Nanobody designs against a DUF1652 domain-containing protein

The target is a DUF1652 domain-containing protein from Pseudomonadaceae.

Target sequence: MKSLRLPEAFNAIRAYFSPLHFYAAMDSPSTITVTIRDEAGVSCTLDGIPCATSLSHAELFQLIRTVEVHLEAANPGLMDQLARPRMQFDGKKLS

Starting nanobody, numbered sequentially along the chain: EVQLVESGGGLVQAGGSLRLSCVASGITIEDQLMAWYRQPPGNERDWVATIVGDLVLYADSVKGRFTVSRDNAKNTLYLQMNSLEPEDTATYYCWDYHYDIWGQGTLVTVSS

Backbone model:
């Protein structure tokens, strides 16, 4: 059941990536462009991230995971600034 | 070792209240994305609520009746359940996003 509208989902994602700044907008009917930026102005922009205009809770967590994976690949230094430990993938650990 | 342990379940009459606890060990929950789920007898596990920072999201079926909070000093996540209905009967689980771990669950039975 899709239970979240996109603005609500973005609020949760913004809270998750705090203290980094999170910005997102639809770049197609089914994808978003995401920008993550720190206080120093270091930023990373990720295009074409799959995202519907309403989401289930499972889809919200999948979206967060997708952004994390792309950000870790593109700029791991930004991921180091999260208040929480780095994402541990099932059966594997990231140092 | 990272572990979540739920407690506080039991038998309650419709209209009653219960508070569930999820005590974490091996991690500090203060900044974690965490959720409550429930599994009604013979059914799939359903999402109940998610907490991230100061934001809590609720499933429509529990909004206004259930409240999530956390006590960082006790490393415990709470689910306050008010105005309970027989349809709330389920085993309730807490879940941590980062470690992808579940507690063992605590059974809530709401009698009519």
């Amino acid at each position: 059941m899709k239970s979240l509208r996109l603005p609500e989902a973005f609020n949760a994602i913004r809270a998750y990536f705090s203290p980094l700044h999170f910005y997102a907008a639809m770049d197609s009917p089914s994808t978003i462009t995401v920008t993550i930026r720190d206080e120093a102005g270091v930023s990373c922009t990720l295009d074409g991230i799959p995202c519907a205009t309403s989401l289930s809770h499972a889809e919200l967590f999948q979206l967060i995971r997708t952004v994390e994976v792309h950000l870790e690949a593109a700029n791991p230094g930004l991921m180091d600034q999260l208040a929480r430990p780095r994402m541990q993938f099932d059966g594997k650990k990231l140092s | 070792e990272v572990q979540l342990v739920e407690s506080g379940g039991g038998l309650v009459q419709a209209g009653g209240s219960l508070r569930l606890s999820c005590v974490a060990s091996g991690i500090t929950i203060e900044d974690q994305l965490m959720a409550w789920y429930r599994q009604p007898p013979g059914n799939e596990r359903d999402w109940v609520a998610t907490i991230v920072g100061d934001l809590v999201l609720y499933a429509d079926s529990v909004k206004g009746r259930f409240t999530v909070s956390r006590d960082n000093a006790k490393n415990t996540l709470y689910l306050q359940m008010n105005s309970l209905e027989p349809e709330d009967t389920a085993t309730y689980y807490c879940w941590d996003y980062h470690y992808d771990i579940w507690g063992q669950g605590t059974l809530v039975t709401v009698s009519s």

All structures and effects described here are predictions from a model, and none has been checked by experiment.

Design 1. The starting nanobody receives Q32L in CDR1 and Y97F and H98N in CDR3. Q32 grazes target R84 and P85. Y97 lies against target Y16, I64, E68 and M87, hydrogen bonding to E68 and the R65 backbone. H98 contacts target Y16 and R84, hydrogen bonding to Y16 and the P85 backbone. Predicted binding is improved, and this design becomes the baseline. L32 rests on R84, F97 loses the tyrosine's hydrogen bonds but reaches target F61, and N98 keeps the histidine's bonds. Better nonpolar packing may explain the gain, though no edit is isolated.

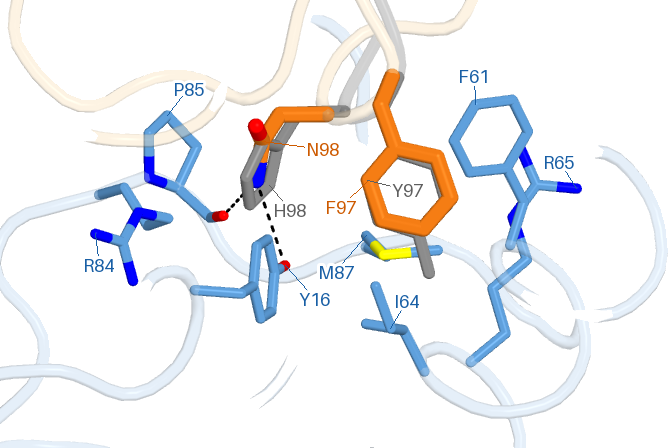
Y97F and H98N near target Y16, F61, I64, R65 and P85, with old side chains in gray, new ones in orange and target residues in blue. The close-ups each come from a single predicted structure, whose polar contacts are dashed; the text follows the consensus of the predictions, so the two can differ.

Design 2. T50Y replaces a CDR2 threonine that touches target F61. The edit is computed to be strongly unfavorable. Y50 contacts target H57 as well as F61, and small contacts appear elsewhere, but binder V52 loses target A12. The large ring probably crowds a space suited to a short side chain.

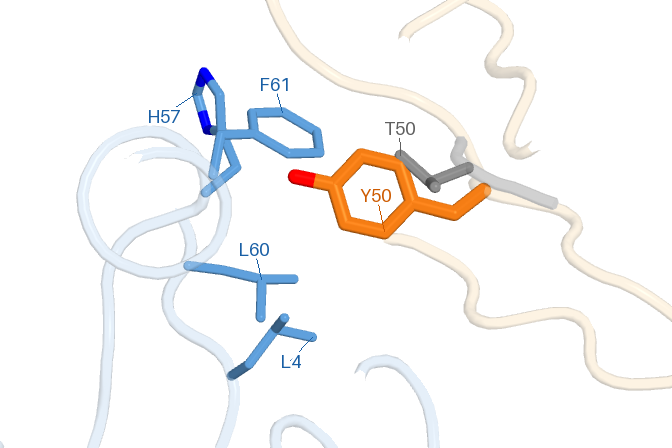
T50Y with target L4, H57, L60 and F61.

Design 3. This design combines L33E, L57M, N98D and Y99N. In the baseline, L33 contacts target Y16 and F61, L57 touches target L4, N98 hydrogen bonds to target Y16 and P85, and Y99 rests on target P85 and L94. It is much less likely to bind, by the model, which cannot place it reliably. Burying a glutamate against aromatic rings is one plausible cost among several.

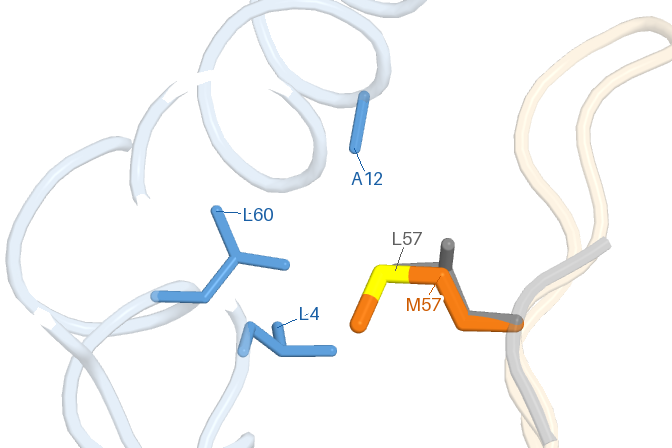
L57M, laid onto the baseline pose, with target L4, A12 and L60.

Design 4. L55N changes the CDR2 leucine that sits against target N11 and A12. Predicted binding is greatly reduced, and no dependable complex emerges. Asparagine is close to leucine in size but polar, so this patch of helix likely needs nonpolar cover.

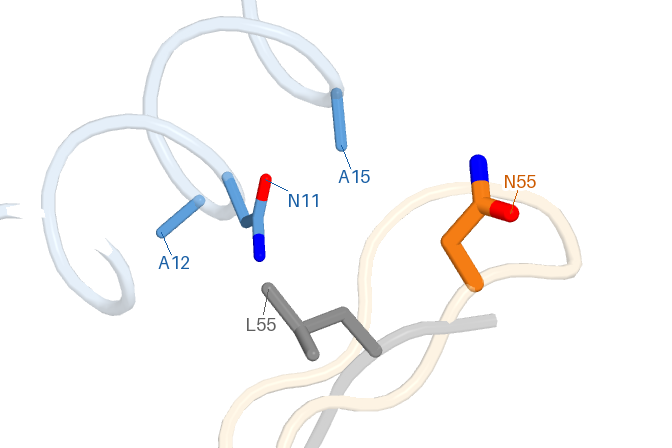
L55N beside target N11, A12 and A15.

Design 5. The edits are L55F, Y99H and I101V. L55 covers target N11 and A12, Y99 meets target P85 and L94, and I101 has no lasting target contact. The design is predicted to bind much more weakly, with an uncertain placement. Phenylalanine may be too bulky against the helix, although the CDR3 edits could also be responsible.

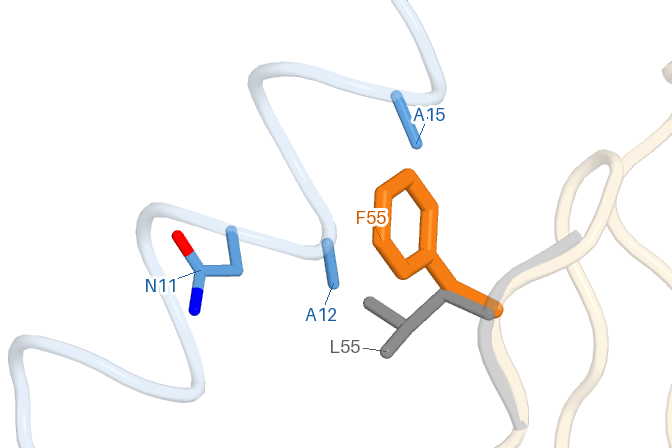
L55F, superimposed on the baseline pose, near target N11, A12 and A15.

Design 6. L32M, W95D, N98R and Y99N are made together. L32 touches target R84, W95 lies against target F61, N98 bonds to target Y16 and P85, and Y99 contacts target P85 and L94. The set is computed to be highly unfavorable and gives no trustworthy pose. W95D swaps an aromatic contact for a charge, and N98R brings a positive charge near target R84. Either could be costly.

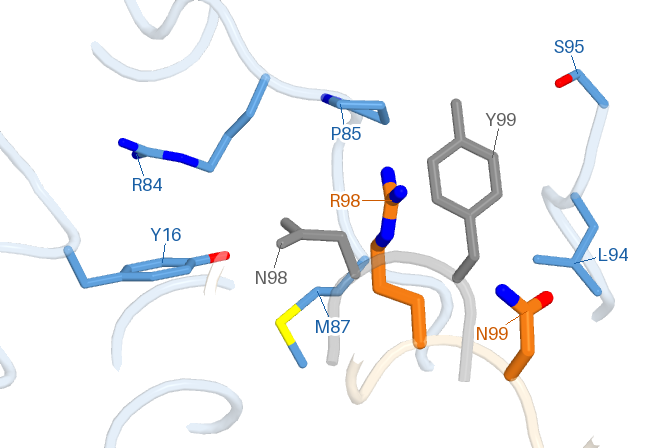
N98R and Y99N, overlaid on the baseline pose, with target Y16, R84, P85 and L94.

Design 7. This design carries T50M, F97V and N98M. T50 touches target F61, F97 nestles among target Y16, F61, I64, R65 and M87, and N98 bonds to target Y16 and P85. Predicted binding is sharply reduced, and the model settles on no clear arrangement. Valine probably underfills the ring's site, and methionine cannot reproduce asparagine's side-chain hydrogen bonds, but the effects cannot be separated.

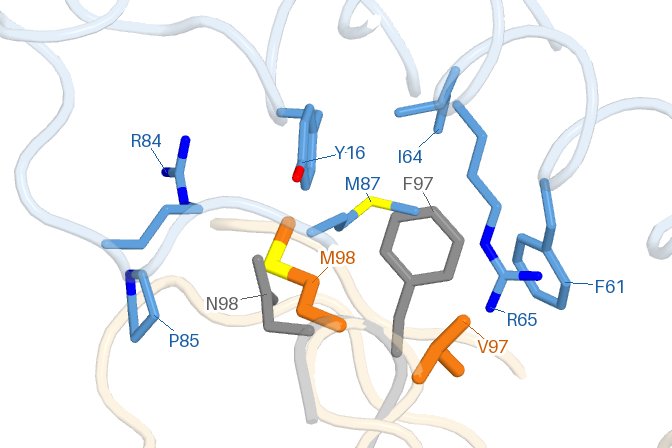
F97V and N98M, placed in the baseline pose, with target Y16, F61, I64 and P85.

Design 8. F97Y restores the starting tyrosine where F97 contacts target Y16, F61, I64, R65 and M87. The result is predicted to bind far more weakly than the baseline. Y97 hydrogen bonds to target E68, but the pose shifts and the ring keeps only Y16 and I64 of its former neighbors. Binder T50 loses F61, and N98 loses its bond to Y16. In this background, the new hydrogen bond seems to come at the expense of the surrounding fit.

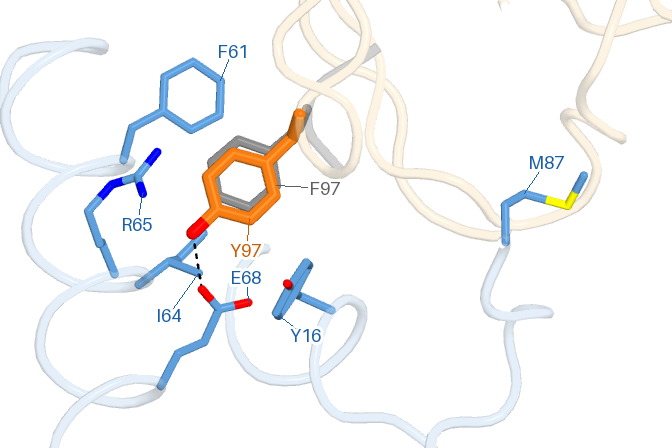
F97Y among target Y16, F61, I64, R65, E68 and M87.

Design 9. N98W replaces the asparagine that hydrogen bonds to target Y16 and the P85 backbone. By the model, this design is far less likely to bind, and its position on the target is unresolved. Tryptophan is probably too large for a site that accepts asparagine or histidine.

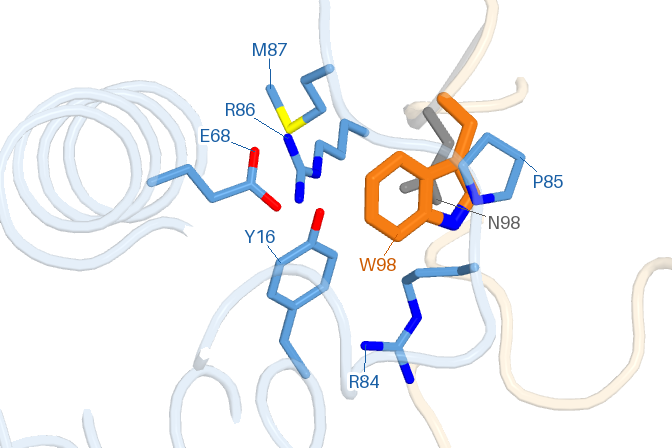
N98W, laid onto the baseline pose, near target Y16, R84 and P85.

Design 10. The edits are L32Q, V52I and L57I. L32 touches target R84, V52 fits against target A12, A15 and Y16, and L57 meets target L4. Together they are computed to be very unfavorable, with no reliable docking. The isoleucines are conservative changes, but added bulk at 52 or altered branching at 57 may spoil a close fit against the helix.

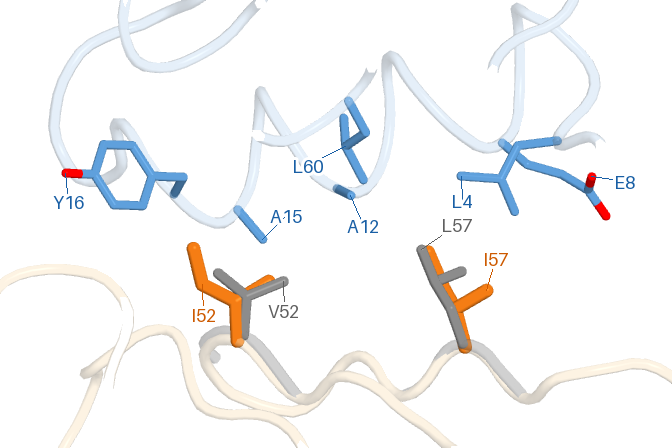
V52I and L57I, superimposed on the baseline pose, with target L4, A12, A15 and Y16.

Design 11. L57R comes with Y99K and D100S. L57 contacts target L4, Y99 contacts target P85 and L94, and D100 makes no persistent contact. Predicted binding is much reduced. The nanobody adopts a different pose, with R57 against target F61 and F89, S100 hydrogen bonded to target S18, and K99 without a steady partner. Replacing nonpolar contacts with charged side chains may destabilize the original arrangement.

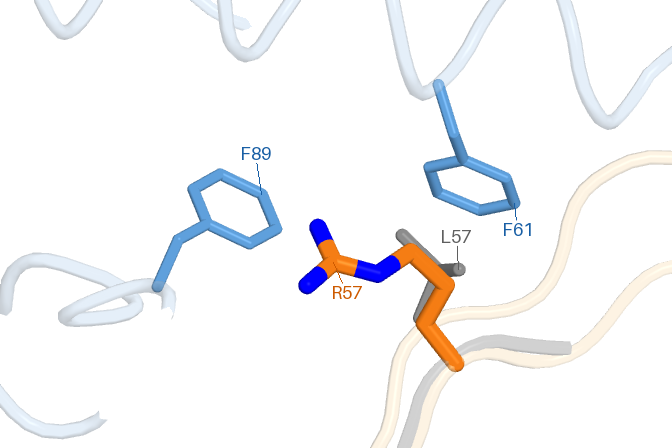
L57R near target F61 and F89, with the baseline binder laid onto the new pose.

Design 12. L33F enlarges the CDR1 leucine that lies against target Y16 and F61. The design is predicted to bind much more weakly. F33 touches Y16 and I64 instead. Binder F97 gains a backbone hydrogen bond to target R65 but loses M87, while T50 loses F61 and N98 loses its bond to Y16. The ring likely overfills the center of the interface and displaces its neighbors.

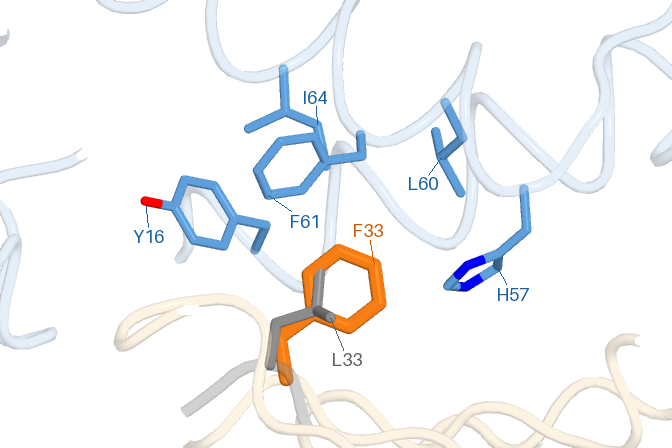
L33F with target Y16, H57, L60, F61 and I64.

Design 13. F97Q puts glutamine in place of the ring surrounded by target Y16, F61, I64, R65 and M87. This edit is computed to be strongly unfavorable, and the model finds no convincing complex. A flexible polar side chain presumably cannot replace a broad aromatic surface here.

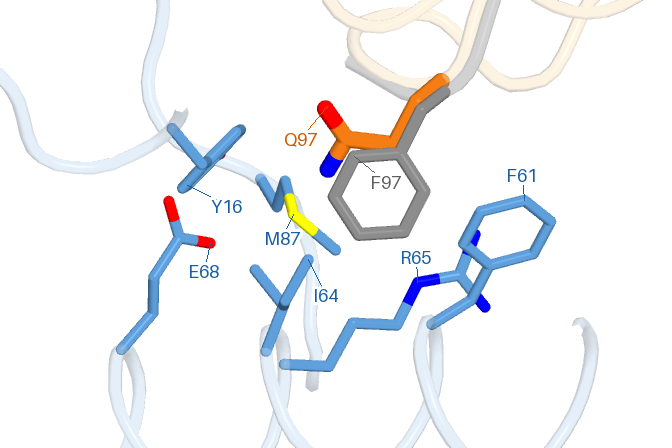
F97Q, overlaid on the baseline pose, with target Y16, F61, I64, R65 and M87.

Design 14. This design combines A59D, F97H, N98D and Y99L. A59 has no regular target contact, F97 fills the site around target Y16, F61 and I64, N98 bonds to target Y16 and P85, and Y99 touches target P85 and L94. It is much less likely to bind, by the model. H97 keeps only Y16 and R65, and neither D59 nor L99 holds a contact. D98 bonds to Y16 and forms a salt bridge with target R84, but sits near the like charge of target E68. Lost packing and repulsion may outweigh the salt bridge.

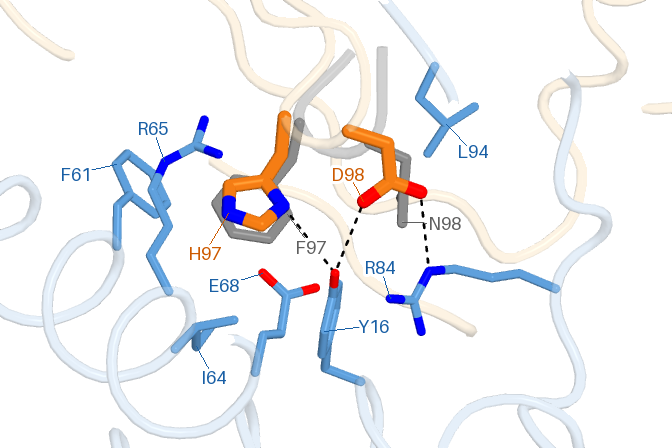
F97H and N98D near target Y16, F61, R65, E68 and R84.

Design 15. The edits are D31S, L32I, L33E and L57M. The D31 backbone hydrogen bonds to target R84, which L32 also touches. L33 contacts target Y16 and F61, and L57 contacts target L4. Predicted binding is greatly reduced, leaving the pose undetermined. L33E and L57M recur from design 3, which casts suspicion on both without isolating either.

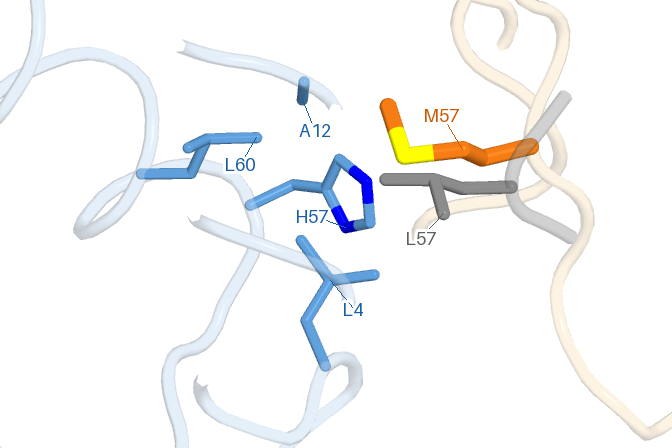
L57M with target L4, A12, H57 and L60.

Design 16. V52I, L55N and Y99L alter residues that touch, respectively, target A12, A15 and Y16; target N11 and A12; and target P85 and L94. The combination is predicted to bind far more weakly and cannot be placed with confidence. L55N alone does the same in design 4, so little can be inferred about the other edits.

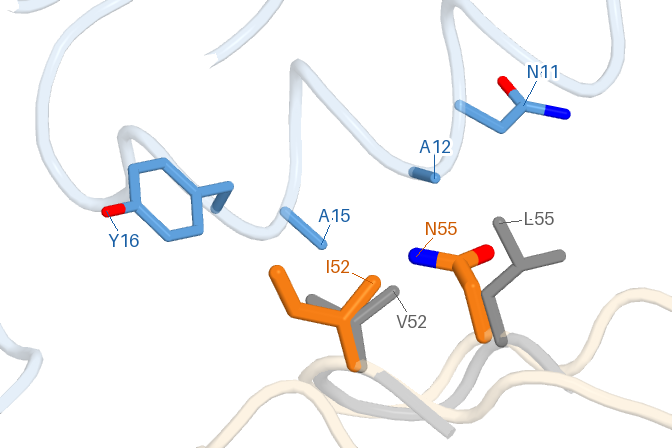
V52I and L55N beside target N11, A12, A15 and Y16.

Design 17. This design carries T50I, L57I and F97W. T50 touches target F61, L57 touches target L4, and F97 sits among target Y16, F61, I64, R65 and M87. The edits are computed to be highly unfavorable, and no credible pose results. All the new side chains are hydrophobic, so shape is the likelier problem, perhaps the extra bulk at 50 or 97.

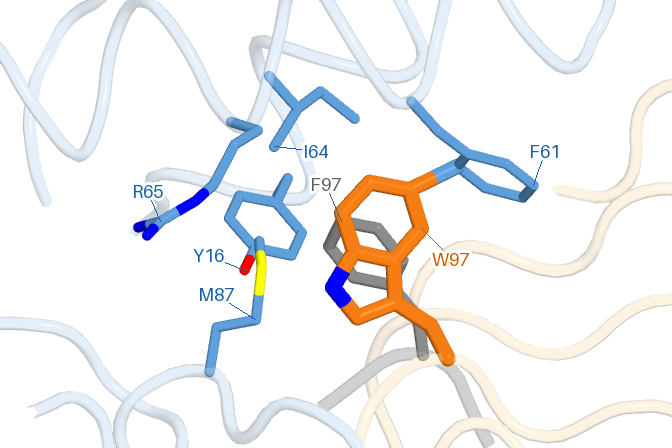
F97W with target Y16, F61, I64, R65 and M87.

Design 18. D31R reverses the charge of a CDR1 residue whose backbone hydrogen bonds to target R84. Predicted binding is improved, and D31R joins the edits from design 1 in the baseline. R31 only brushes target A15 and S18, so the contacts do not explain the gain.

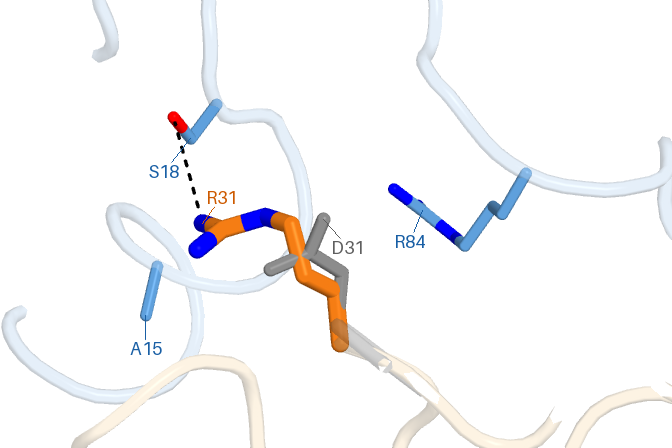
D31R with target A15, S18 and R84.

Design 19. L32Q, M34L, L55V and F97Y are made on the new baseline. L32 touches target R84, M34 has no steady target contact, and L55 covers target N11 and A12. F97 contacts target Y16, F61, I64, R65 and M87, with a backbone hydrogen bond to R65. The design is predicted to bind more tightly, and all the edits are kept. Q32 grazes R84 and P85, and L34 stays out of contact. V55 adds target A15 and binder L57 gains target A12, while N98 loses its bond to P85. Unlike in design 8, Y97 bonds to target E68 while keeping F61 and M87, and it also bonds to the R65 backbone. The changed surroundings may let the tyrosine fit, but no single edit can be credited.

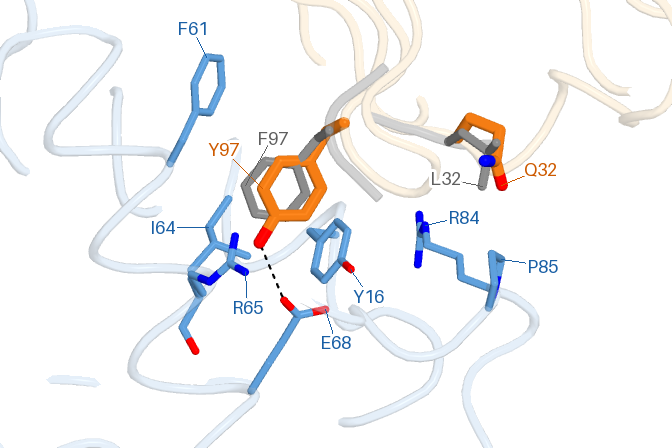
F97Y and L32Q with target Y16, F61, I64, R65, E68, R84 and P85.

Design 19 is the best overall. It has a confidently modelled interface and is predicted to bind far more tightly than the starting nanobody, from which it differs by D31R, M34L, L55V and H98N.

Final sequence: EVQLVESGGGLVQAGGSLRLSCVASGITIERQLLAWYRQPPGNERDWVATIVGDVVLYADSVKGRFTVSRDNAKNTLYLQMNSLEPEDTATYYCWDYNYDIWGQGTLVTVSS

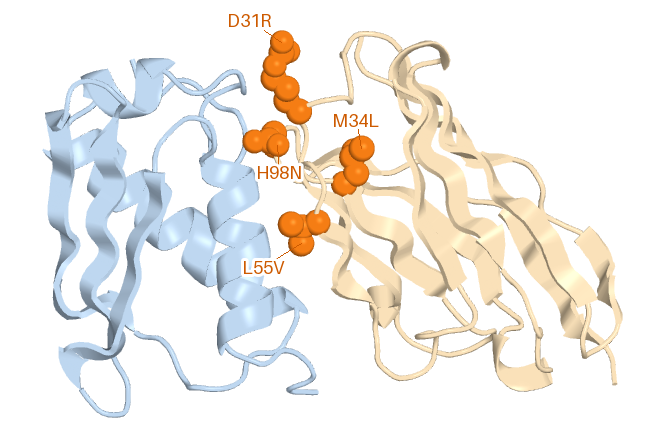
The whole final complex, with the target in pale blue, the binder in pale orange and side chains that differ from the start as orange spheres.

The predictions favor a closely fitted, mostly nonpolar surface over target Y16, F61 and I64. Binder position 97 suits phenylalanine or tyrosine, with tyrosine favored only in a setting where it reaches target E68 without losing its packing. Leucine at 33, threonine at 50 and tryptophan at 95 surround target F61, and framework Y37 and W47 cover target H57. Along the target helix from E8 to Y16, the model favors modest aliphatic side chains: valine at 52, valine or leucine at 55, and leucine at 57.

Toward the target's R84 and P85 loop, the favored residues are arginine at 31, a compact hydrogen-bonding residue such as asparagine at 98, and tyrosine at 99. In the final complex, R31 lies against target A83 and R84 with a backbone bond to R84, N98 bonds to target Y16, and Y99 rests on P85.

The single edits argue against large aromatic rings at 33, 50 and 98, asparagine at 55 and glutamine at 97. The combined edits also suggest, less firmly, keeping charges out of positions 33, 57 and 95. A new hydrogen bond or salt bridge appears to be a poor trade when it costs the packing around it.